A methionine on one strand of the target lies against both the framework and CDR3 of the starting nanobody. The target is an NAD/NADP transhydrogenase alpha subunit-like protein from Azospirillum, possibly a single domain of it. All structures here are predicted, and every binding outcome is computed from them rather than measured.

Target sequence: MKTFILSDDAMGRPSAVLPAPTTTFTIVLSPGQAKMAPVPTGARVVLFSASAPFWARIGETAAVPTADVLDGNGPEANPVARALEGASLIGLAAASACAVSLSFYR

Starting nanobody: QVQLQESGGGLVQAGGSLRLSCAASGRTSSINIMGWFRQAPGKEREFVAAVDWGGGRTYYADSVKGRFTISRDNAKNTVFLQMNSLKPEDTAVYYCAGSRDLIGFLPNDDIDYWGKGTQVTVSS

Predicted complex (target, then binder):
């Protein structure tokens, strides 16, 4: 698992890019399906990329919302990057077929 | 083929504790993860905690982390959920669940085995 630190440029200075991840999971969701992905031990950051829109909750079960969620526990639509803050799992859900790529950093 | 039987539910005051047990019987060699889900009236069934047979790693929903502890016995057939510092929002039917792998350990069709559930009621 790589550390979440920007790669150096040719002068040894931080660049605008992260190193390529070495710890990636892919979660395949059928329409309306929900799954949970394990967080690998030592991971502190996750990057998301997906083939279609999805909903996520760090540390909790996710579902595709079917009504207003105003209790502060609503899932996030299409998050890009999140600190894990000790969470052991990530809830994922999608209304249509979706493959979600999870890239983990230390 | 696999039967899951919960016990230990009941009524408790807020701040109190309960210990749930789930015994698995039948073809238990097909189970590689066991854990707990809960469902409050009018809400979706949600994940609570799980323990993986392979590495013994435990998983917790953030809403229970630090208050609940999942454990298993050495025989791999029983899991326990120690619930401390209980709150009224913990009131639910608690279901034991078992599956072949962690990714299939979701509230939808991916869970292989379910218990019948045990009621936990936390009074304010």
């Amino acid at each position: 698992m790589k550390t979440f630190i920007l790669s150096d440029d040719a002068m040894g200075r931080p660049s605008a890019v992260l190193p390529a991840p070495t710890t990636t999971f892919t979660i395949v969701l059928s329409p309306g399906q929900a799954k949970m992905a394990p967080v690998p031990t030592g991971a502190r950051v996750v990057l998301f990329s997906a083939s279609a829109p999805f909903w996520a909750r760090i540390g909790e079960t996710a579902a595709v919302p079917t009504a207003d969620v105003l209790d502060g526990n609503g899932p996030e639509a299409n998050p890009v990057a999140r600190a894990l803050e000790g969470a052991s799992l990530i809830g994922l859900a999608a209304a249509s077929a979706c493959a979600v790529s999870l890239s983990f950093y230390r | 083929q696999v039967q899951l039987q919960e016990s230990g539910g009941g009524l408790v005051q807020a701040g109190g504790s309960l210990r749930l047990s789930c015994a698995a019987s039948g073809r238990t060699s097909s189970i590689n993860i066991m854990g707990w889900f809960r469902q409050a009236p009018g809400k979706e069934r949600e994940f609570v905690a799980a323990v993986d047979w392979g590495g013994g790693r435990t998983y917790y929903a953030d809403s229970v982390k630090g208050r609940f502890t999942i454990s298993r016995d050495n025989a791999k057939n029983t899991v326990f959920l120690q619930m401390n510092s209980l709150k009224p929002e913990d009131t639910a039917v608690y279901y034991c669940a078992g599956s072949r792998d962690l990714i299939g350990f979701l509230p939808n069709d991916d869970i292989d085995y379910w218990g019948k559930g045990t009621q936990v009621t936390v009074s304010s």

Residues are numbered sequentially along each chain, without an antibody numbering scheme. That methionine, target M36, is initially contacted by binder F47 and L106. CDR2 sits near target P38, V39 and S88, and the framework after it hydrogen-bonds to the target's loops. Each trial places one binder mutation in the template, the best design so far.

Engineered into the starting template, the G55D mutation is predicted to tighten binding. Neither the glycine nor the aspartate at this CDR2 position holds a lasting contact with the target, so the contacts do not explain the gain. G55D is carried forward.

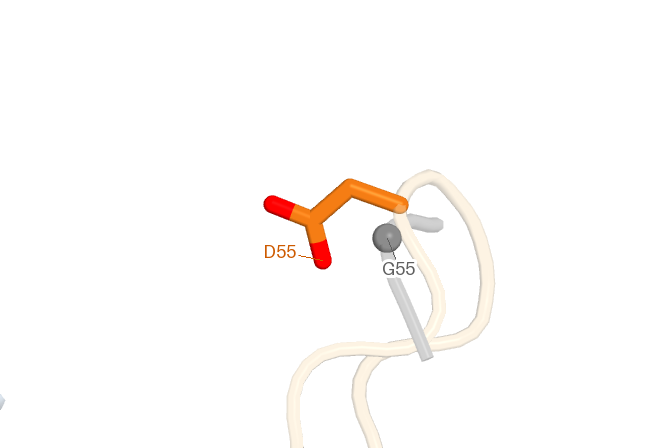
Close-up of G55D, with the old side chain gray and the new one orange; target residues, blue in these views, are too distant to be drawn. In every panel, a dashed line is a polar contact in that particular model; the text counts only contacts that most of the models share.

In terms of predicted binding, P107Y makes the binder far inferior to the template. The CDR3 proline only grazes target T61, and the tyrosine variant cannot be placed reliably on the target. Proline may matter here for its compactness or for the restraint it puts on the loop.

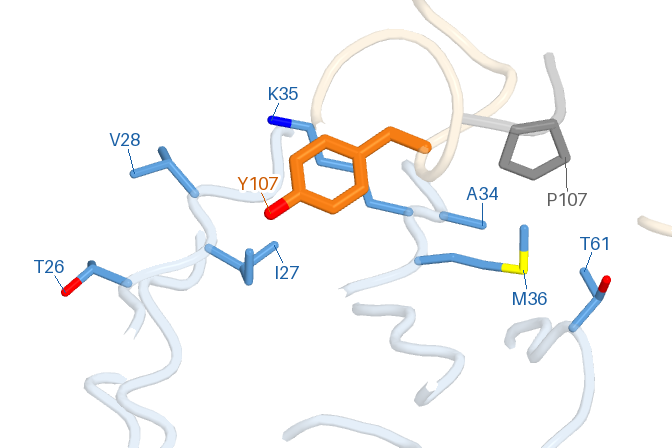
P107Y with target residues including A34, K35, M36 and T61.

Introduce G104Y and the predicted result is a decline in binding. This CDR3 glycine has no persistent target contact, and the variant's position is uncertain. A large ring may be hard to fit into this part of the loop.

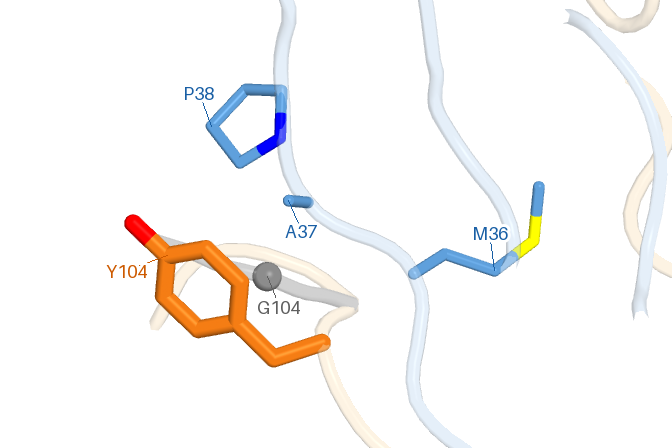
G104Y with target M36, A37 and P38.

Computed scoring places R57F far below the template. In CDR2, R57 hydrogen-bonds to the backbone of target V39. A phenyl ring cannot donate that bond, which may be why no dependable binding mode emerges.

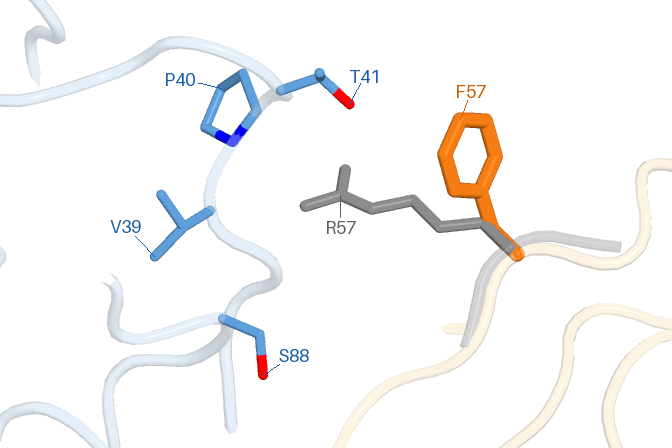
R57F with target V39, P40, T41 and S88.

Built into the template, Y59N greatly loosens modelled binding. The CDR2 tyrosine rests against target P38 and S88, and aromatic rings generally pair well with proline. Asparagine offers no comparable face, and the variant has no well-defined placement.

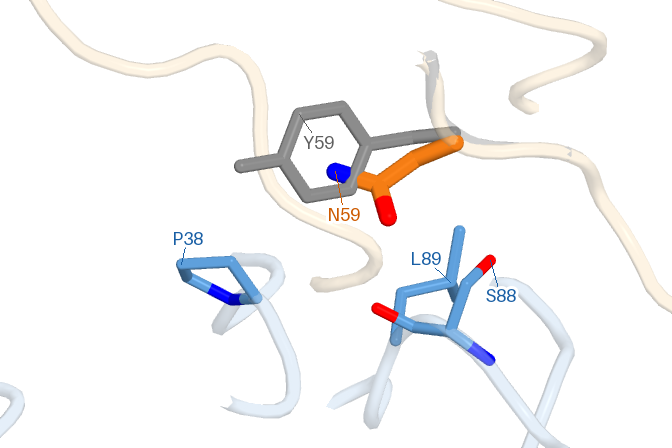
Y59N with target P38, S88 and L89.

As a binder, the I103G variant is expected to be much inferior to the template. The CDR3 isoleucine only brushes target P38 in this template, yet without it the complex is poorly defined. So light a contact hardly explains the loss; glycine may also make the loop too flexible.

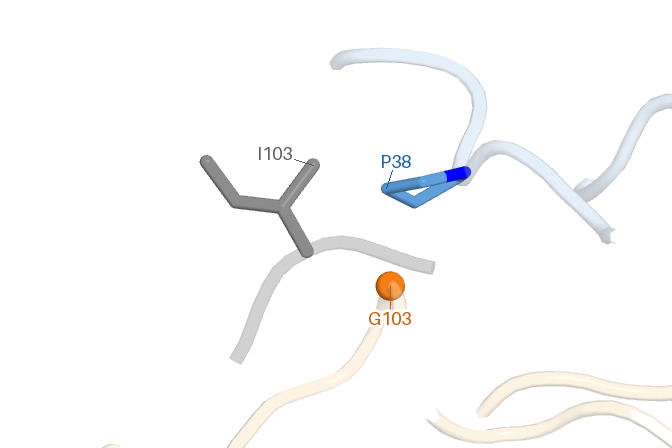
I103G with target P38.

Introduce Y59H and a steep decline in predicted binding follows. Histidine keeps a ring where tyrosine meets target P38 and S88, but a smaller and more polar one, and no reliable arrangement is found. Aromaticity alone appears insufficient.

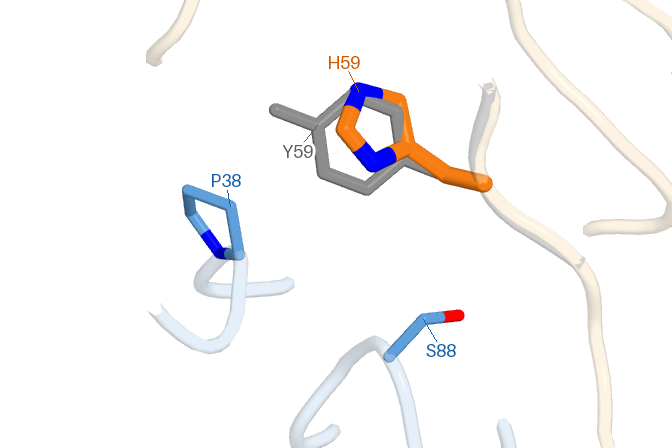
Y59H with target P38 and S88.

The calculation places F105L above the template. The CDR3 phenylalanine has marginal contact with target M36, whereas leucine keeps no regular contact, and the hydrogen bond from binder D110 to target Q33 disappears. These losses do not account for the gain, though a smaller side chain might let the loop settle better. F105L joins the template.

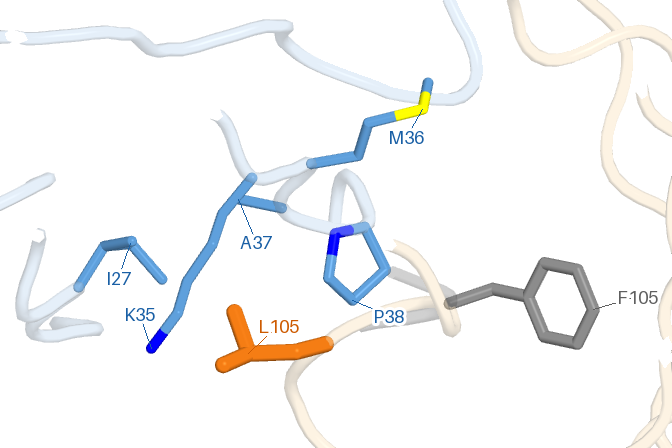
F105L with target I27, K35, M36, A37 and P38.

Engineered into this template, G104L is predicted to loosen binding sharply. The glycine now just reaches target P38, and the leucine variant lacks a trustworthy placement. Together with the tyrosine result, this suggests little tolerance for bulk at position 104.

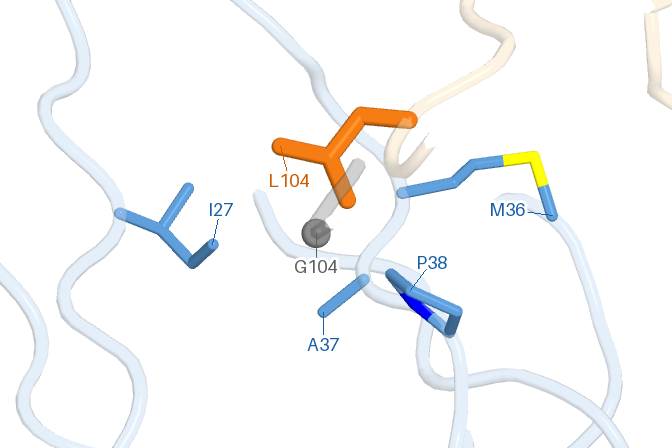
G104L with target I27, M36, A37 and P38.

For predicted binding, S99G makes the binder superior to the template. Neither residue at this position, early in CDR3, engages the target consistently. The benefit is presumably indirect, perhaps through added backbone freedom. S99G is retained.

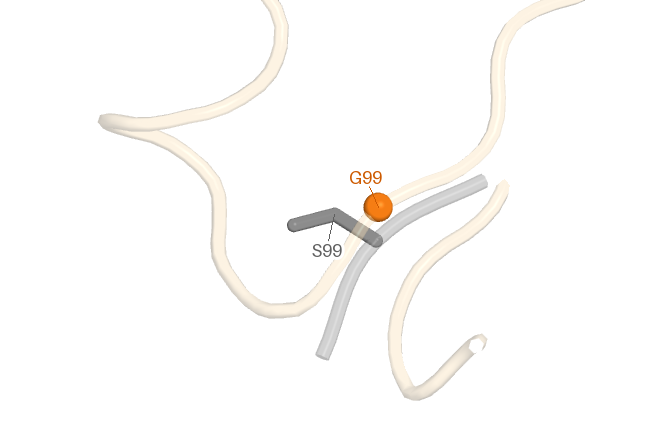
S99G, with no target residue near enough to be drawn.

Introduce Y59D and modelled binding falls steeply. A short, charged side chain replaces the ring lying on target P38 and S88, and the binder no longer takes up a clear position. A carboxylate is costly to bury and is probably a poor partner for proline.

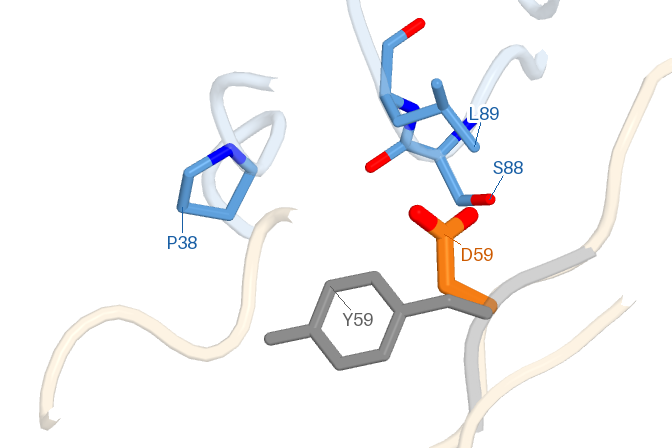
Y59D with target P38, S88 and L89.

Computed scoring puts Y59A well below the template, by a large margin. Alanine removes the ring that covers target P38 and S88 without adding charge or polarity, and the complex is again uncertain. Loss of the tyrosine side chain thus seems damaging in itself.

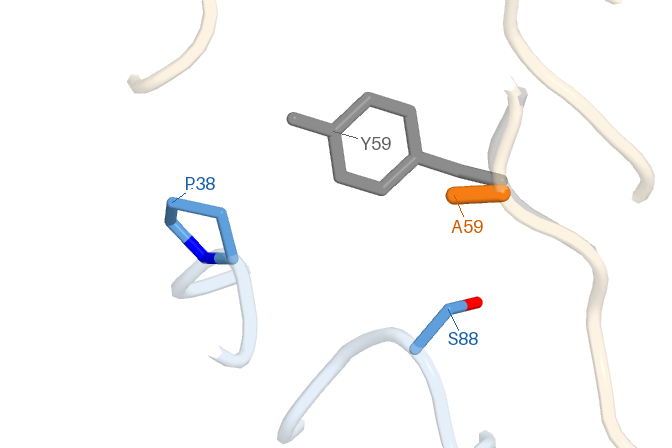
Y59A with target P38 and S88.

Placed in the template, R57P greatly weakens predicted binding. The hydrogen bond to the backbone of target V39 is gone, proline forms no stable contact in its place, and binder I103 loses its packing against target P38. Proline may also distort CDR2.

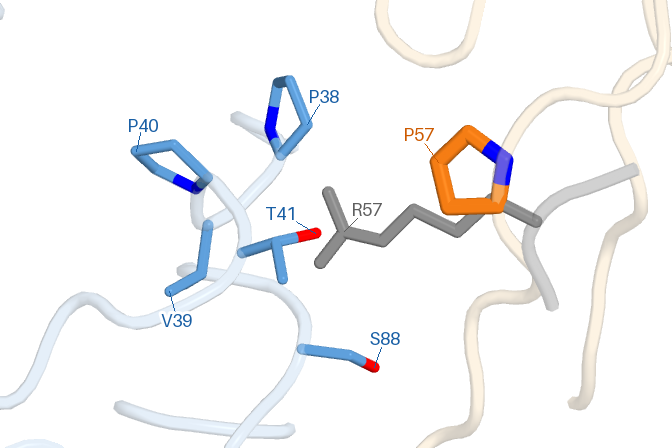
R57P with target P38, V39, P40, T41 and S88.

In modelled binding, Y59E leaves the binder far inferior to the template. Glutamate reaches further than aspartate but still lacks a flat surface for target P38 and S88. The variant yields no convincing complex.

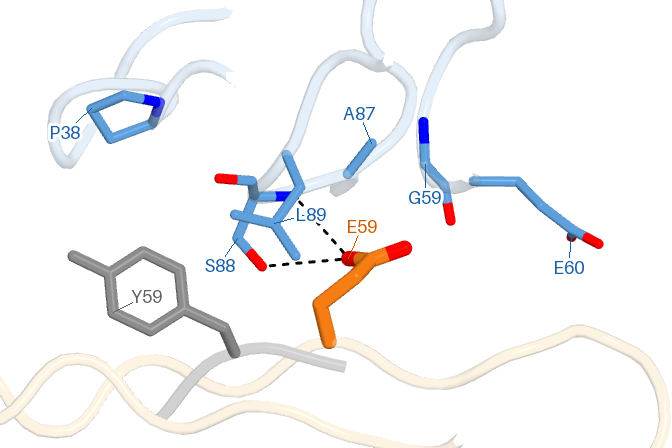
Y59E with target residues including P38, E60, S88 and L89.

Introduce Y59W and the prediction is a large decline in binding. Tryptophan still lies against target P38 and S88, but binder L106 loses contact with target M36. The larger ring may shift the binder enough to unsettle CDR3.

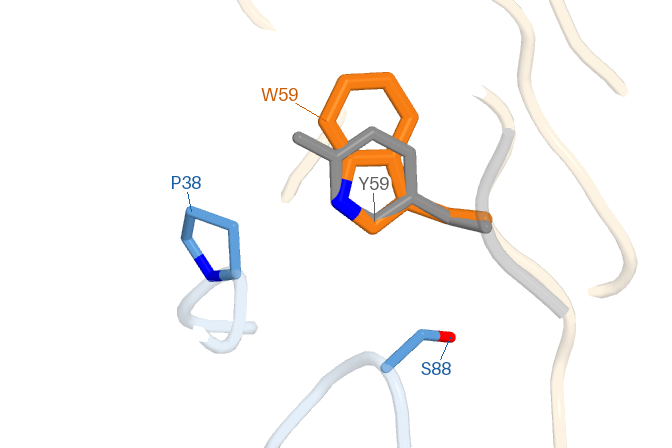
Y59W with target P38 and S88.

The calculation ranks R57Y far below the template. Tyrosine has a hydroxyl that could in principle replace the arginine's bond to the backbone of target V39, yet no reliable binding mode appears. The reach and flexibility of arginine probably count alongside its ability to donate hydrogen bonds.

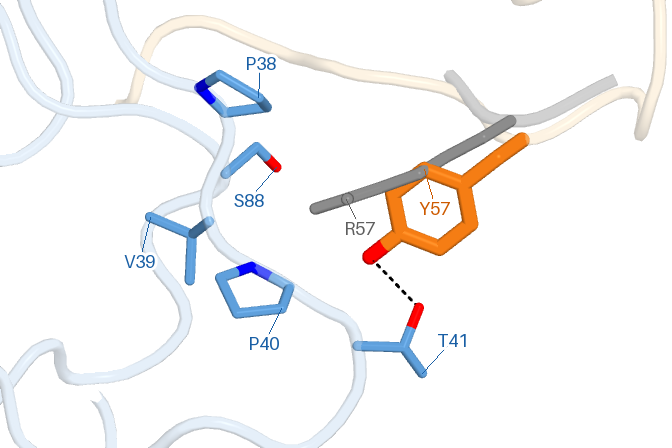
R57Y with target P38, V39, P40, T41 and S88.

Engineered into the template, L102D loosens predicted binding severely. The CDR3 leucine covers target M36 and P38, while aspartate holds neither, and binder I103 and L106 come away from target P38 and A34, respectively. New packing of binder Y59 on target L89, binder D62 on target A87 and binder P107 on target K35 does not compensate. This nonpolar patch appears to need a hydrophobic partner.

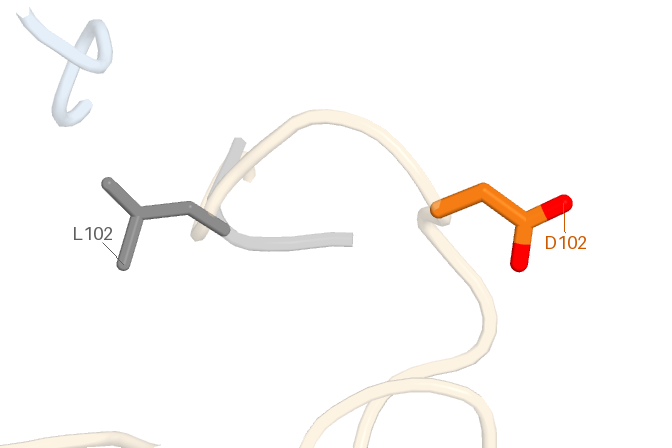
L102D, with no target residue close enough to be drawn.

With respect to expected binding, G104S makes the binder superior to the template. Like the glycine, serine has no sustained target contact, but the contacts around it change. Binder P107 now packs against target A34, M36 and T61, while binder I103 releases target P38 and binder L106 releases target A34 and M36. Serine may be small enough to fit while favoring a different loop shape. G104S is carried forward.

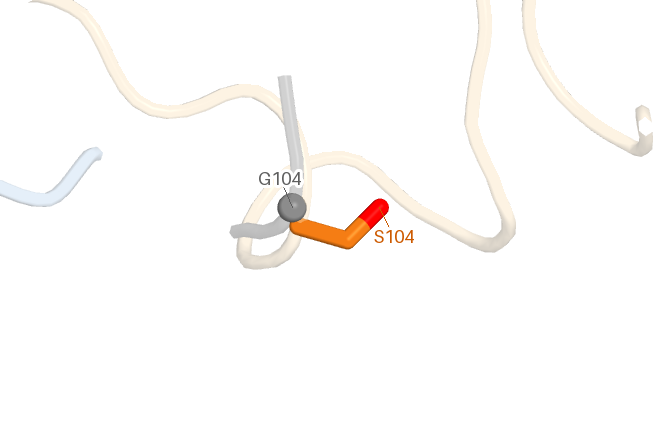
G104S, for which no target residue lies within drawing range.

Introduce Y59R and computed binding drops sharply. Arginine keeps the packing on target P38 and S88 and adds hydrogen bonds to the backbone of target V39 and S88. Binder L106 regains target M36, but binder P107 loses target A34, M36 and T61. As with tryptophan, preserved local contacts accompany a change in CDR3, which may outweigh the added bonds.

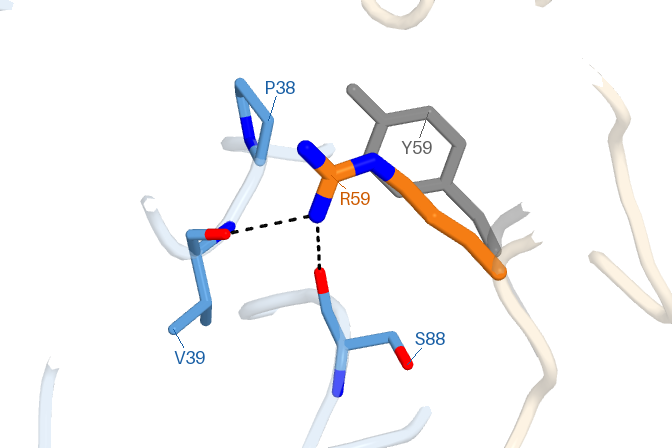
Y59R with target P38, V39 and S88.

The best design combines G55D, S99G, G104S and F105L. It is predicted to bind far better than the starting nanobody, and its interface is modelled with confidence.

Final nanobody: QVQLQESGGGLVQAGGSLRLSCAASGRTSSINIMGWFRQAPGKEREFVAAVDWGDGRTYYADSVKGRFTISRDNAKNTVFLQMNSLKPEDTAVYYCAGGRDLISLLPNDDIDYWGKGTQVTVSS

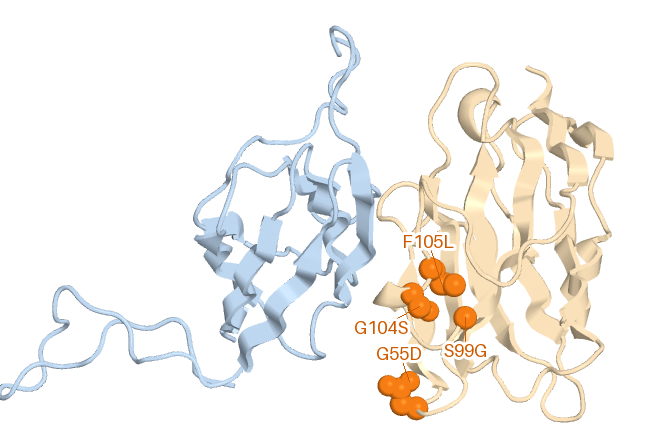
The final complex, with the target pale blue, the binder pale orange and the side chains that differ from the start shown as orange spheres.

The predictions favor nonpolar cover over the target strand from A34 to P38. In the final model, binder F37, F47, L102 and P107 surround target M36, and L102 also covers target P38. Binder I103 meets target I27, K35 and A37, and binder L106 lies on target K35. Aspartate at binder position 102, glycine at 103 and tyrosine at 107 are all strongly disfavored.

In CDR2, the predictions favor tyrosine at 59 against target P38 and S88, over every smaller, larger or charged replacement tried. They favor arginine at 57, donating a hydrogen bond to the backbone of target V39, over aromatic residues or proline. Further hydrogen bonds run from binder F47, Y60, D62, S63 and K65 to target G59, E60, T61, G86 and S88, and from binder N108 to the backbone of target G32 and A34, although these positions remain untested.

All the predicted gains come from side chains with no lasting target contact. The models therefore favor keeping the contacting residues and adjusting the loops around them, with aspartate at binder position 55, glycine at 99, leucine at 105, and a small serine rather than a bulky residue at 104.